Scientist: The target is a bacterial ferric uptake regulation protein: MNNVNIIESFKRYLKKRGLKWTWQREAIVSLFFAKDVHVSTEELYYEIRKESPKVGYSTVYRTLRLLVEAGLALESRFGDGVVLFEQSHKGKHHDHLICLKCGKIIEFENPKIEEMQKEIAAAKGFQMESHKLEIYGYCRECRE

The starting design is a 79-residue minibinder: MLEIKRIGNVEVRIFDFRDGRNPVGEMVFPKKDEKLGEKLAKEAVKEAKKLGFIYKVVYLDDPDFYVIGLEEVKKRENQ

Predicted structure:
């Protein structure tokens, strides 16, 4: 799915919620989907302010939350309070292994897991649109 | 990281940055409460000063809310 399709999907979600597509949301969303890696609210906030200094931290965070609610972004929350966001459909859906010690995030995709998720949803009468799977543990460098 | 602090009778959302940059304080109000928001922001600055912190009010542009920033004034070491 390319960025044009992503933005149209977000616009549909906003309309469903009674919210408007605004210049603040356009700026934040465009910058977010231009990133190929995980990004913090802080990172995005400082970049946005270079061109739009009146956009507040809360505005960036709430827009990222709307993307998560729309299924277009994934939020990873760590024990030290760090929150990172990433695209949920960057070519393919990716699941995550998250290191509890160093915060390393390892992306993975397994067709057998995807098939099992679809089977469970179908057995319960669901039409699956998206999913999130996060596995927490210790990476090679942090395990004993 | 979001932390909610009270400065006097005012509740401020503090966003603490991992890279050592100064935290950003923000207050969020419904758009209809603009006058109350301004009053509370000035009160928060006044109360923070009693505790030794100097903040300035920054008016922000949010699509849904009236958002006021409280930024700590820190003099740069200039030559």
């Amino acid at each position: 799915m390319n960025n044009v399709n992503i933005i149209e999907s977000f616009k549909r979600y906003l309309k469903k919620r009674g919210l408007k597509w605004t210049w603040q949301r356009e700026a934040i969303v465009s910058l977010f989907f231009a990133k190929d890696v995980h990004v913090s609210t802080e990172e995005l906030y400082y970049e946005i302010r270079k061109e739009s200094p009146k956009v507040g931290y809360s505005t960036v965070y709430r827009t990222l939350r709307l993307l998560v609610e729309a299924g277009l972004a994934l939020e990873s929350r760590f024990g030290d309070g760090v929150v990172l966001f990433e695209q949920s459909h960057k070519g393919k859906h990716h699941d995550h292994l998250i290191c509890l010690k160093c915060g390393k995030i390892i992306e993975f995709e397994n067709p057998k897991i995807e098939e099992m998720q679809k089977e469970i949803a179908a057995a319960k009468g669901f039409q699956m649109e998206s999913h999130k799977l996060e596995i927490y543990g210790y990476c090679r460098e942090c395990r004993e | 990281m979001l932390e909610i602090k009270r400065i006097g009778n005012v509740e401020v959302r503090i966003f603490d940055f991992r890279d050592g940059r100064n935290p950003v304080g923000e207050m969020v109000f419904p758009k209809k409460d603009e006058k109350l928001g301004e009053k509370l922001a000035k009160e928060a600055v006044k109360e923070a000063k009693k505790l030794g912190f100097i903040y300035k009010v920054v008016y922000l542009d949010d699509p849904d809310f009236y958002v006021i920033g409280l930024e700590e004034v820190k003099k740069r070491e200039n030559q």

Where do they meet?

Colleague: On a largely helical surface mixing tyrosines with basic residues. The binder's Phe15, Phe17 and Glu26 gather around the target's Tyr57, while binder loop 60–65 lies against Trp23, Arg25, Lys54 and Arg62. All structures here are computed, as is every verdict on whether binding grows, shrinks or holds. Each design is compared with the reference, the best so far.

Scientist: What does V58E do to the binder?

Colleague: Predicted binding is unchanged. Val58, on a strand, has no steady contact. Glu58 forms a salt bridge with the target's Arg49, but the binder's Glu71 loses its own, so one bridge apparently just replaces another.

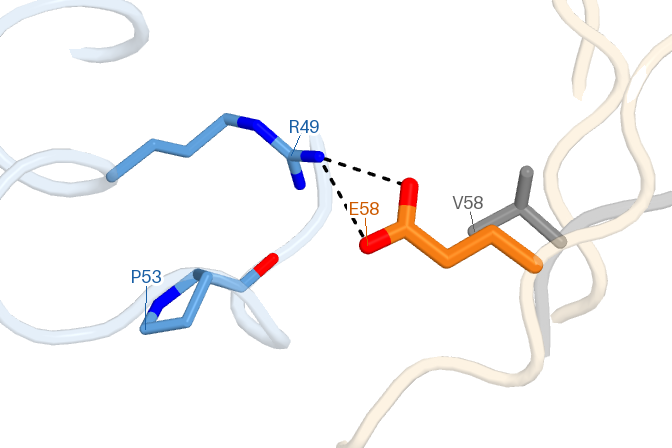
V58E near target Arg49 and Pro53, with the old side chain gray, the new one orange and target residues blue. These views use one predicted model apiece and draw its polar contacts as dashes; only those that persist from model to model count as bonds in the text.

Scientist: And E71I, on the next strand?

Colleague: It scores level with the reference. Ile71 gives up the bridge to the target's Arg49 and touches nothing steadily, suggesting that bridge is dispensable.

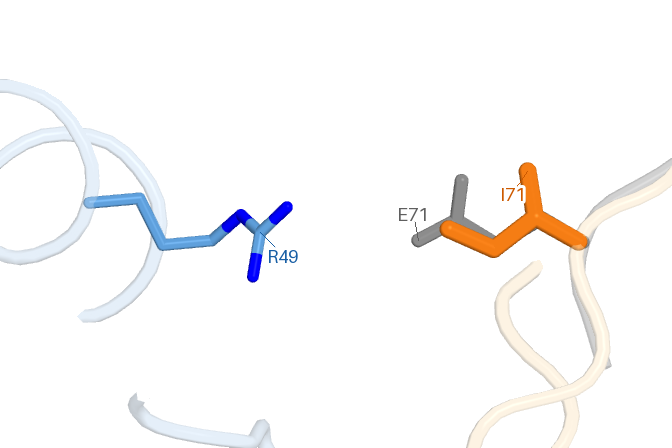
E71I near target Arg49.

Scientist: What about R13Y?

Colleague: That comes out ahead in the prediction and becomes the reference. Arg13 has no steady partner, whereas Tyr13 rests against the target's Ser58 and Tyr61. The binder's Leu2 and Ile4 also gain contacts, with Tyr57 and Tyr61 respectively. A neutral ring probably suits this aromatic patch better than a positive charge.

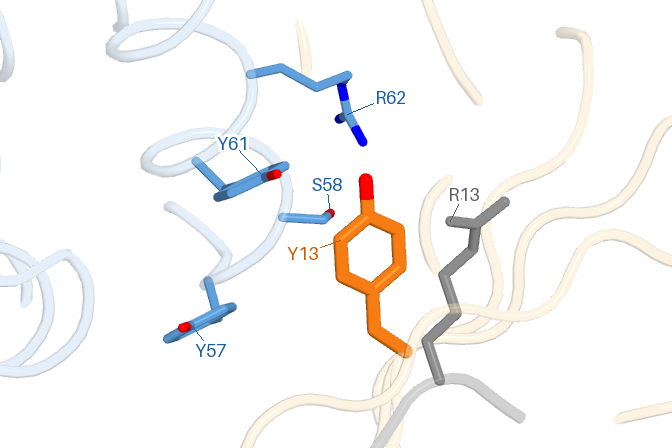
R13Y with target Tyr57, Ser58, Tyr61 and Arg62.

Scientist: How does Y59W fare?

Colleague: It scores above the reference and is carried forward. The binder's Tyr59 only grazes the target's Lys54, while Trp59 hydrogen-bonds to it through the backbone. Binder Tyr13 gains a hydrogen bond to Arg62, though Ile4 leaves Tyr61. The larger ring may act indirectly, by adjusting how the strands sit.

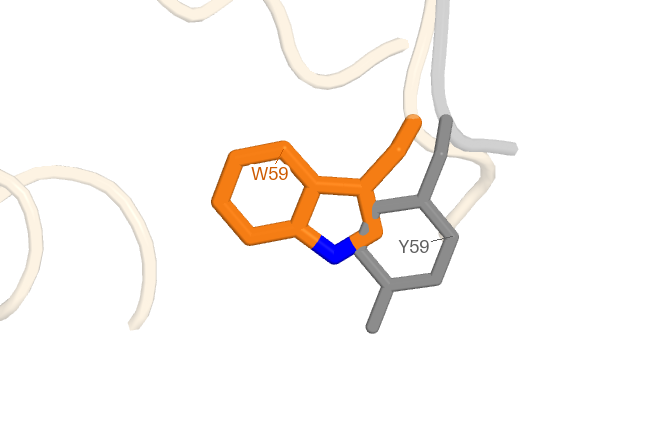
Y59W, with no target residue close enough to draw.

Scientist: And D19S with V67I?

Colleague: Predicted binding is weaker. Binder loop position 19 has no steady contact either way, and strand residue Ile67 merely brushes the target's Thr59 along with Ser58 and Arg62. Ile4 regains Tyr61, but the binder's Tyr13 and Val28 lose Arg62, and Pro63 loses Arg25. Those losses may explain it, though neither substitution can be singled out.

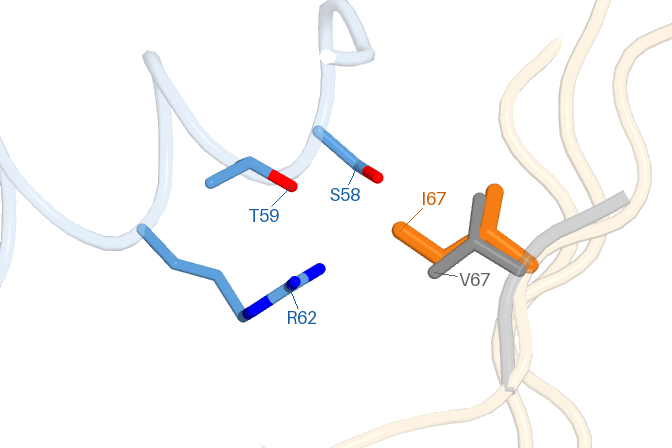
V67I beside target Ser58, Thr59 and Arg62.

Scientist: What happens with L60Y in the loop?

Colleague: It scores far below the reference. Tyr60 keeps leucine's contact with the target's Lys54 and adds Gly56, yet binder Tyr13 and Val28 both let go of Arg62. Perhaps the bulky ring shifts the binder.

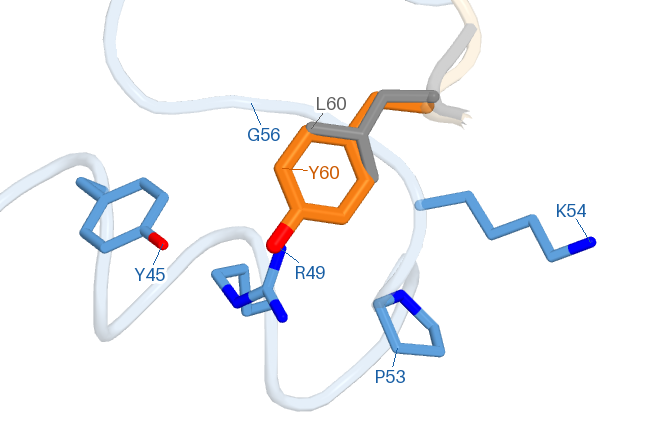
L60Y near target Lys54 and Gly56.

Scientist: And Y13N?

Colleague: That is expected to hurt badly. Asn13 hydrogen-bonds to the target's Ser58, but tyrosine's packing there and its bond to Arg62 disappear, as does binder Val28's contact with Arg62. A short amide seemingly cannot replace the ring's surface and reach.

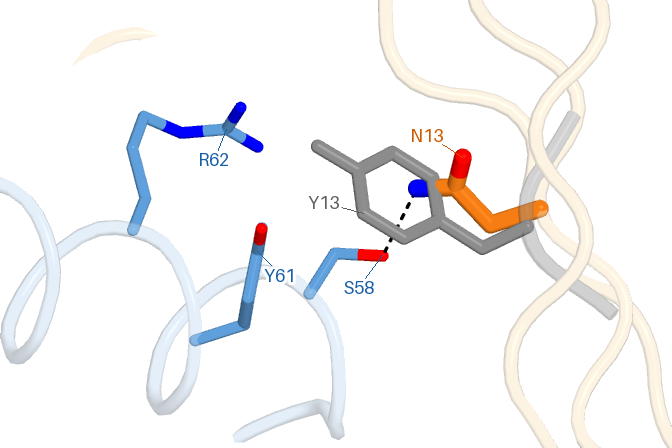
Y13N with target Ser58, Tyr61 and Arg62.

Scientist: What about F17L plus E26L?

Colleague: The pair comes out far behind, and the prediction cannot place the binder reliably. In the reference, Phe17 lies against the target's Glu42, Tyr45, Tyr46 and Tyr57. Strand residue Glu26 touches Gly56 and Tyr57 and hydrogen-bonds to Ser58 and the backbone of Tyr57 and Ser58. Leucine's side chain cannot make such bonds, but either substitution could be responsible.

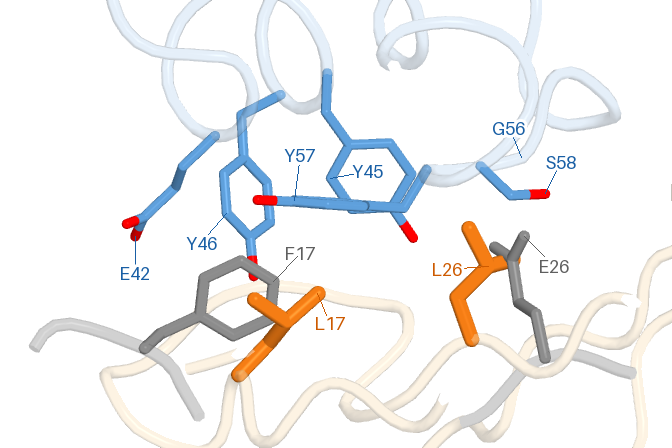
F17L and E26L laid onto the earlier pose, near target Tyr45, Tyr46, Tyr57 and Ser58.

Scientist: How about F17Y?

Colleague: Predicted binding holds steady. Tyr17 stays against the target's Tyr45 and Tyr46 while losing Glu42 and Tyr57, so this loop position appears to accept either ring. Phe17 stays.

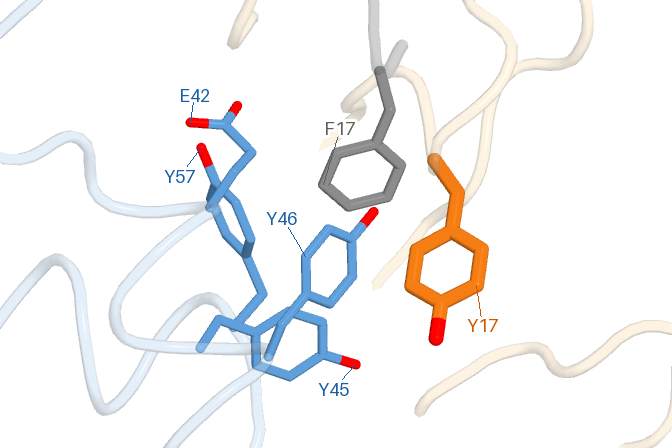
F17Y among target Glu42, Tyr45, Tyr46 and Tyr57.

Scientist: And F15R together with F17G?

Colleague: The design scores below the reference. Arg15 retains phenylalanine's contact with the target's Tyr57 and adds a salt bridge to Glu42, while binder Asp19 gains Tyr46 and Ile4 regains Tyr61. Gly17, however, has no steady contact. The new interactions probably cannot repay losing two rings, whose separate costs are unknown.

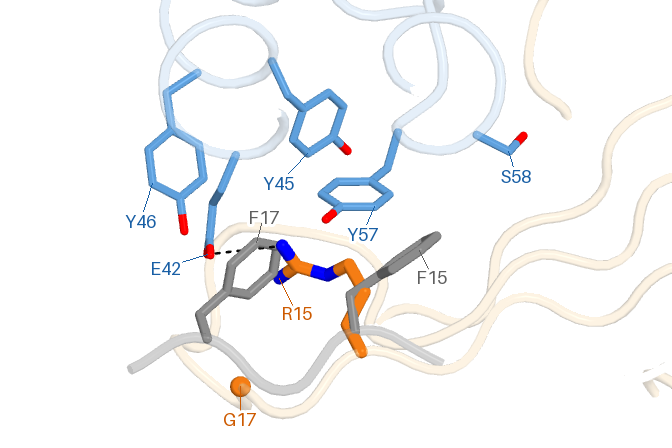
F15R and F17G near target Glu42, Tyr46 and Tyr57.

Scientist: What does R18K do?

Colleague: It is expected to make no real difference. Both loop side chains touch the target's Val82, and lysine adds a salt bridge to Asp80. Binder Asp61 picks up Trp23, while Glu71 loses Arg49, so the changes may cancel.

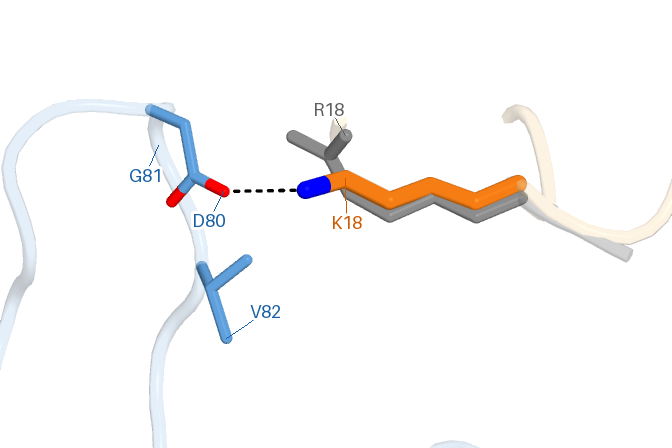
R18K beside target Asp80, Gly81 and Val82.

Scientist: And L60M?

Colleague: It comes out behind in the prediction. Like tyrosine, methionine touches the target's Gly56 as well as Lys54, and again binder Val28 loses Arg62. Phe17 also loses Tyr57. Both results suggest that a side chain longer than leucine unsettles contacts elsewhere.

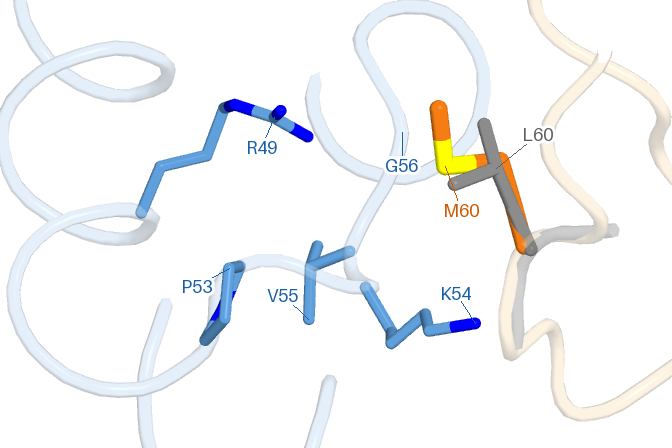
L60M near target Lys54, Val55 and Gly56.

Scientist: What about D61T and D64E, in the same loop?

Colleague: Predicted binding is stronger, and this becomes the reference. Thr61 keeps aspartate's packing and backbone hydrogen bond with the target's Lys54, adding contacts with Trp23 and Val55 and a hydrogen bond to Gln24. Glu64 preserves the Arg25 salt bridge and also lies against Arg25 and Leu19. Threonine's methyl and glutamate's extra methylene plausibly add nonpolar contact, but the credit belongs to the pair.

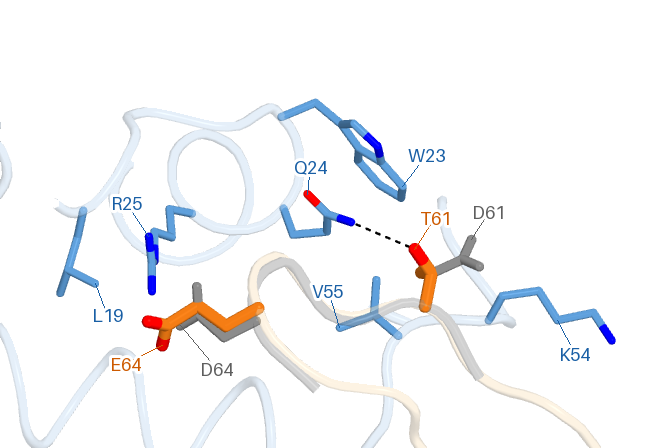
D61T and D64E with target Leu19, Trp23, Gln24, Arg25, Lys54 and Val55.

Scientist: How does G69Q compare?

Colleague: It scores about the same. Strand residue Gly69 has no steady contact, whereas Gln69 hydrogen-bonds to the target's Tyr45. Binder Asn22 replaces Arg21 at Tyr46, and Thr61 loses Val55. It looks like an even trade.

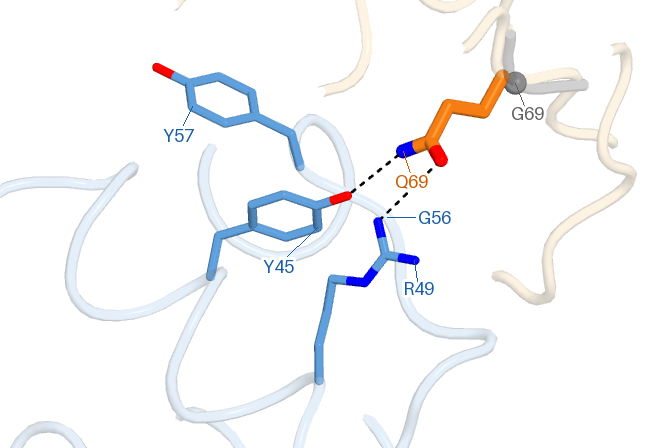
G69Q near target Tyr45 and Arg49.

Scientist: And E64L?

Colleague: Predicted binding is much weaker, with no dependable placement of the binder. Leucine could offer nonpolar surface to the target's Leu19, but cannot form glutamate's salt bridge to Arg25. Since aspartate also makes that bridge, the negative charge is probably important.

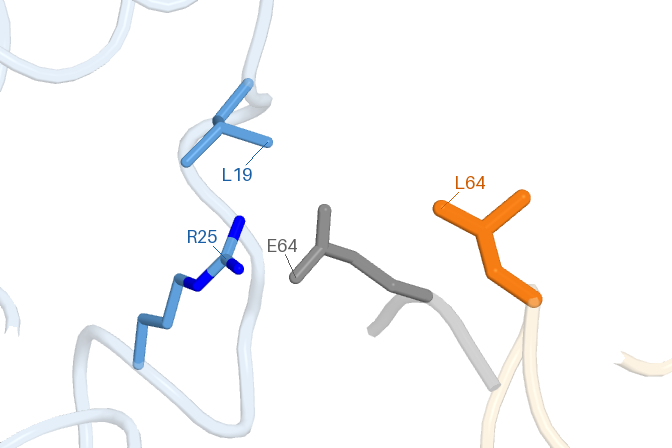
E64L laid onto the earlier pose, beside target Leu19 and Arg25.

Scientist: What if V58E and G69Q are combined?

Colleague: The prediction is a tie, as for each alone. Two previously idle positions find partners on the target, Glu58 bridging to Lys54 and Gln69 bonding to Tyr45, while binder Arg21 loses its hydrogen bond to Tyr46. Extra polar contacts here seem to buy little.

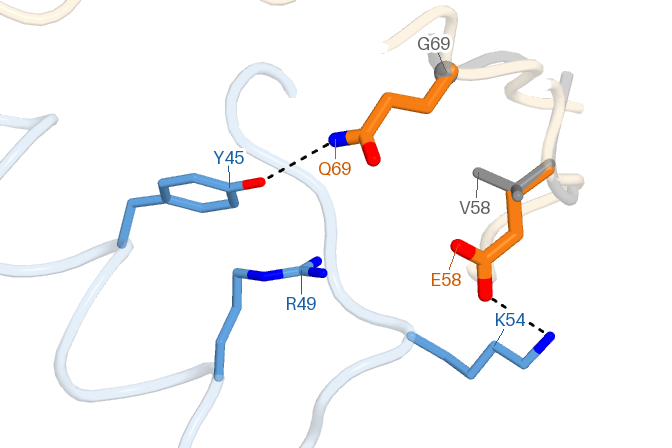
G69Q and V58E with target Tyr45, Arg49 and Lys54.

Scientist: And V28D?

Colleague: That is expected to hurt considerably. Strand residue Val28 rests against the target's Arg62, whereas Asp28 forms a salt bridge with it and hydrogen-bonds to Ser58. Binder Leu60 gains Gly56, and Arg21 loses Tyr46. The contacts alone don't explain so large a drop. Stripping water from a carboxylate may cost more than its bonds return.

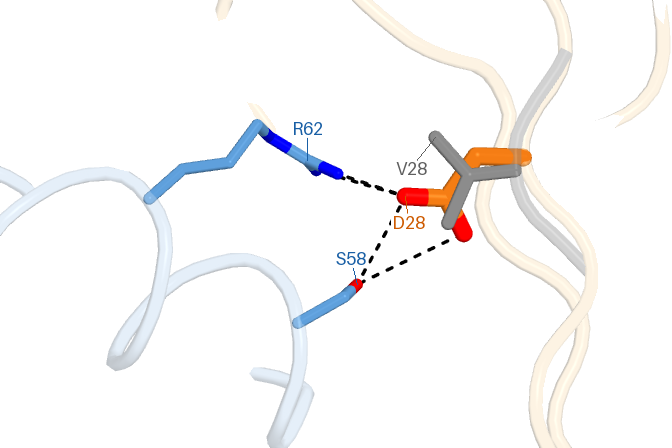
V28D beside target Ser58 and Arg62.

Scientist: Which design is best overall?

Colleague: The one carrying R13Y, Y59W, D61T and D64E. It scores far above the start, with a confidently predicted interface.

Its sequence is: MLEIKRIGNVEVYIFDFRDGRNPVGEMVFPKKDEKLGEKLAKEAVKEAKKLGFIYKVVWLTDPEFYVIGLEEVKKRENQ

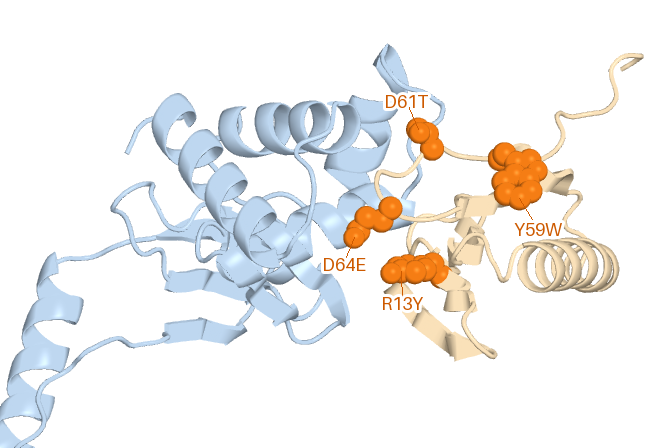
The final complex, target pale blue and binder pale orange, with side chains that differ from the start as orange spheres.

Scientist: So what does this target want from a binder?

Colleague: The predictions favor aromatic rings against its tyrosines: binder Tyr13 at Tyr61, also reaching Arg62, Phe15 at Tyr57, and phenylalanine or tyrosine at 17 beside Tyr46. They favor keeping binder Glu26 for its bonds to Tyr57 and Ser58, though it is never changed alone, and nonpolar Val28 against Arg62.

Along the binder's 59–64 stretch, they favor Trp59, Leu60 against Lys54, Thr61 by Trp23 and Gln24, and an acid at 64 for Arg25. Asp62 bridges to the target's Arg62, but goes untested.

They argue against longer side chains at binder position 60, a small polar one at 13, an acid at 28 and leucine at 64. New polar contacts from positions 18, 58 and 69 leave predicted binding where it is, so an added bond needs weighing against whatever it displaces.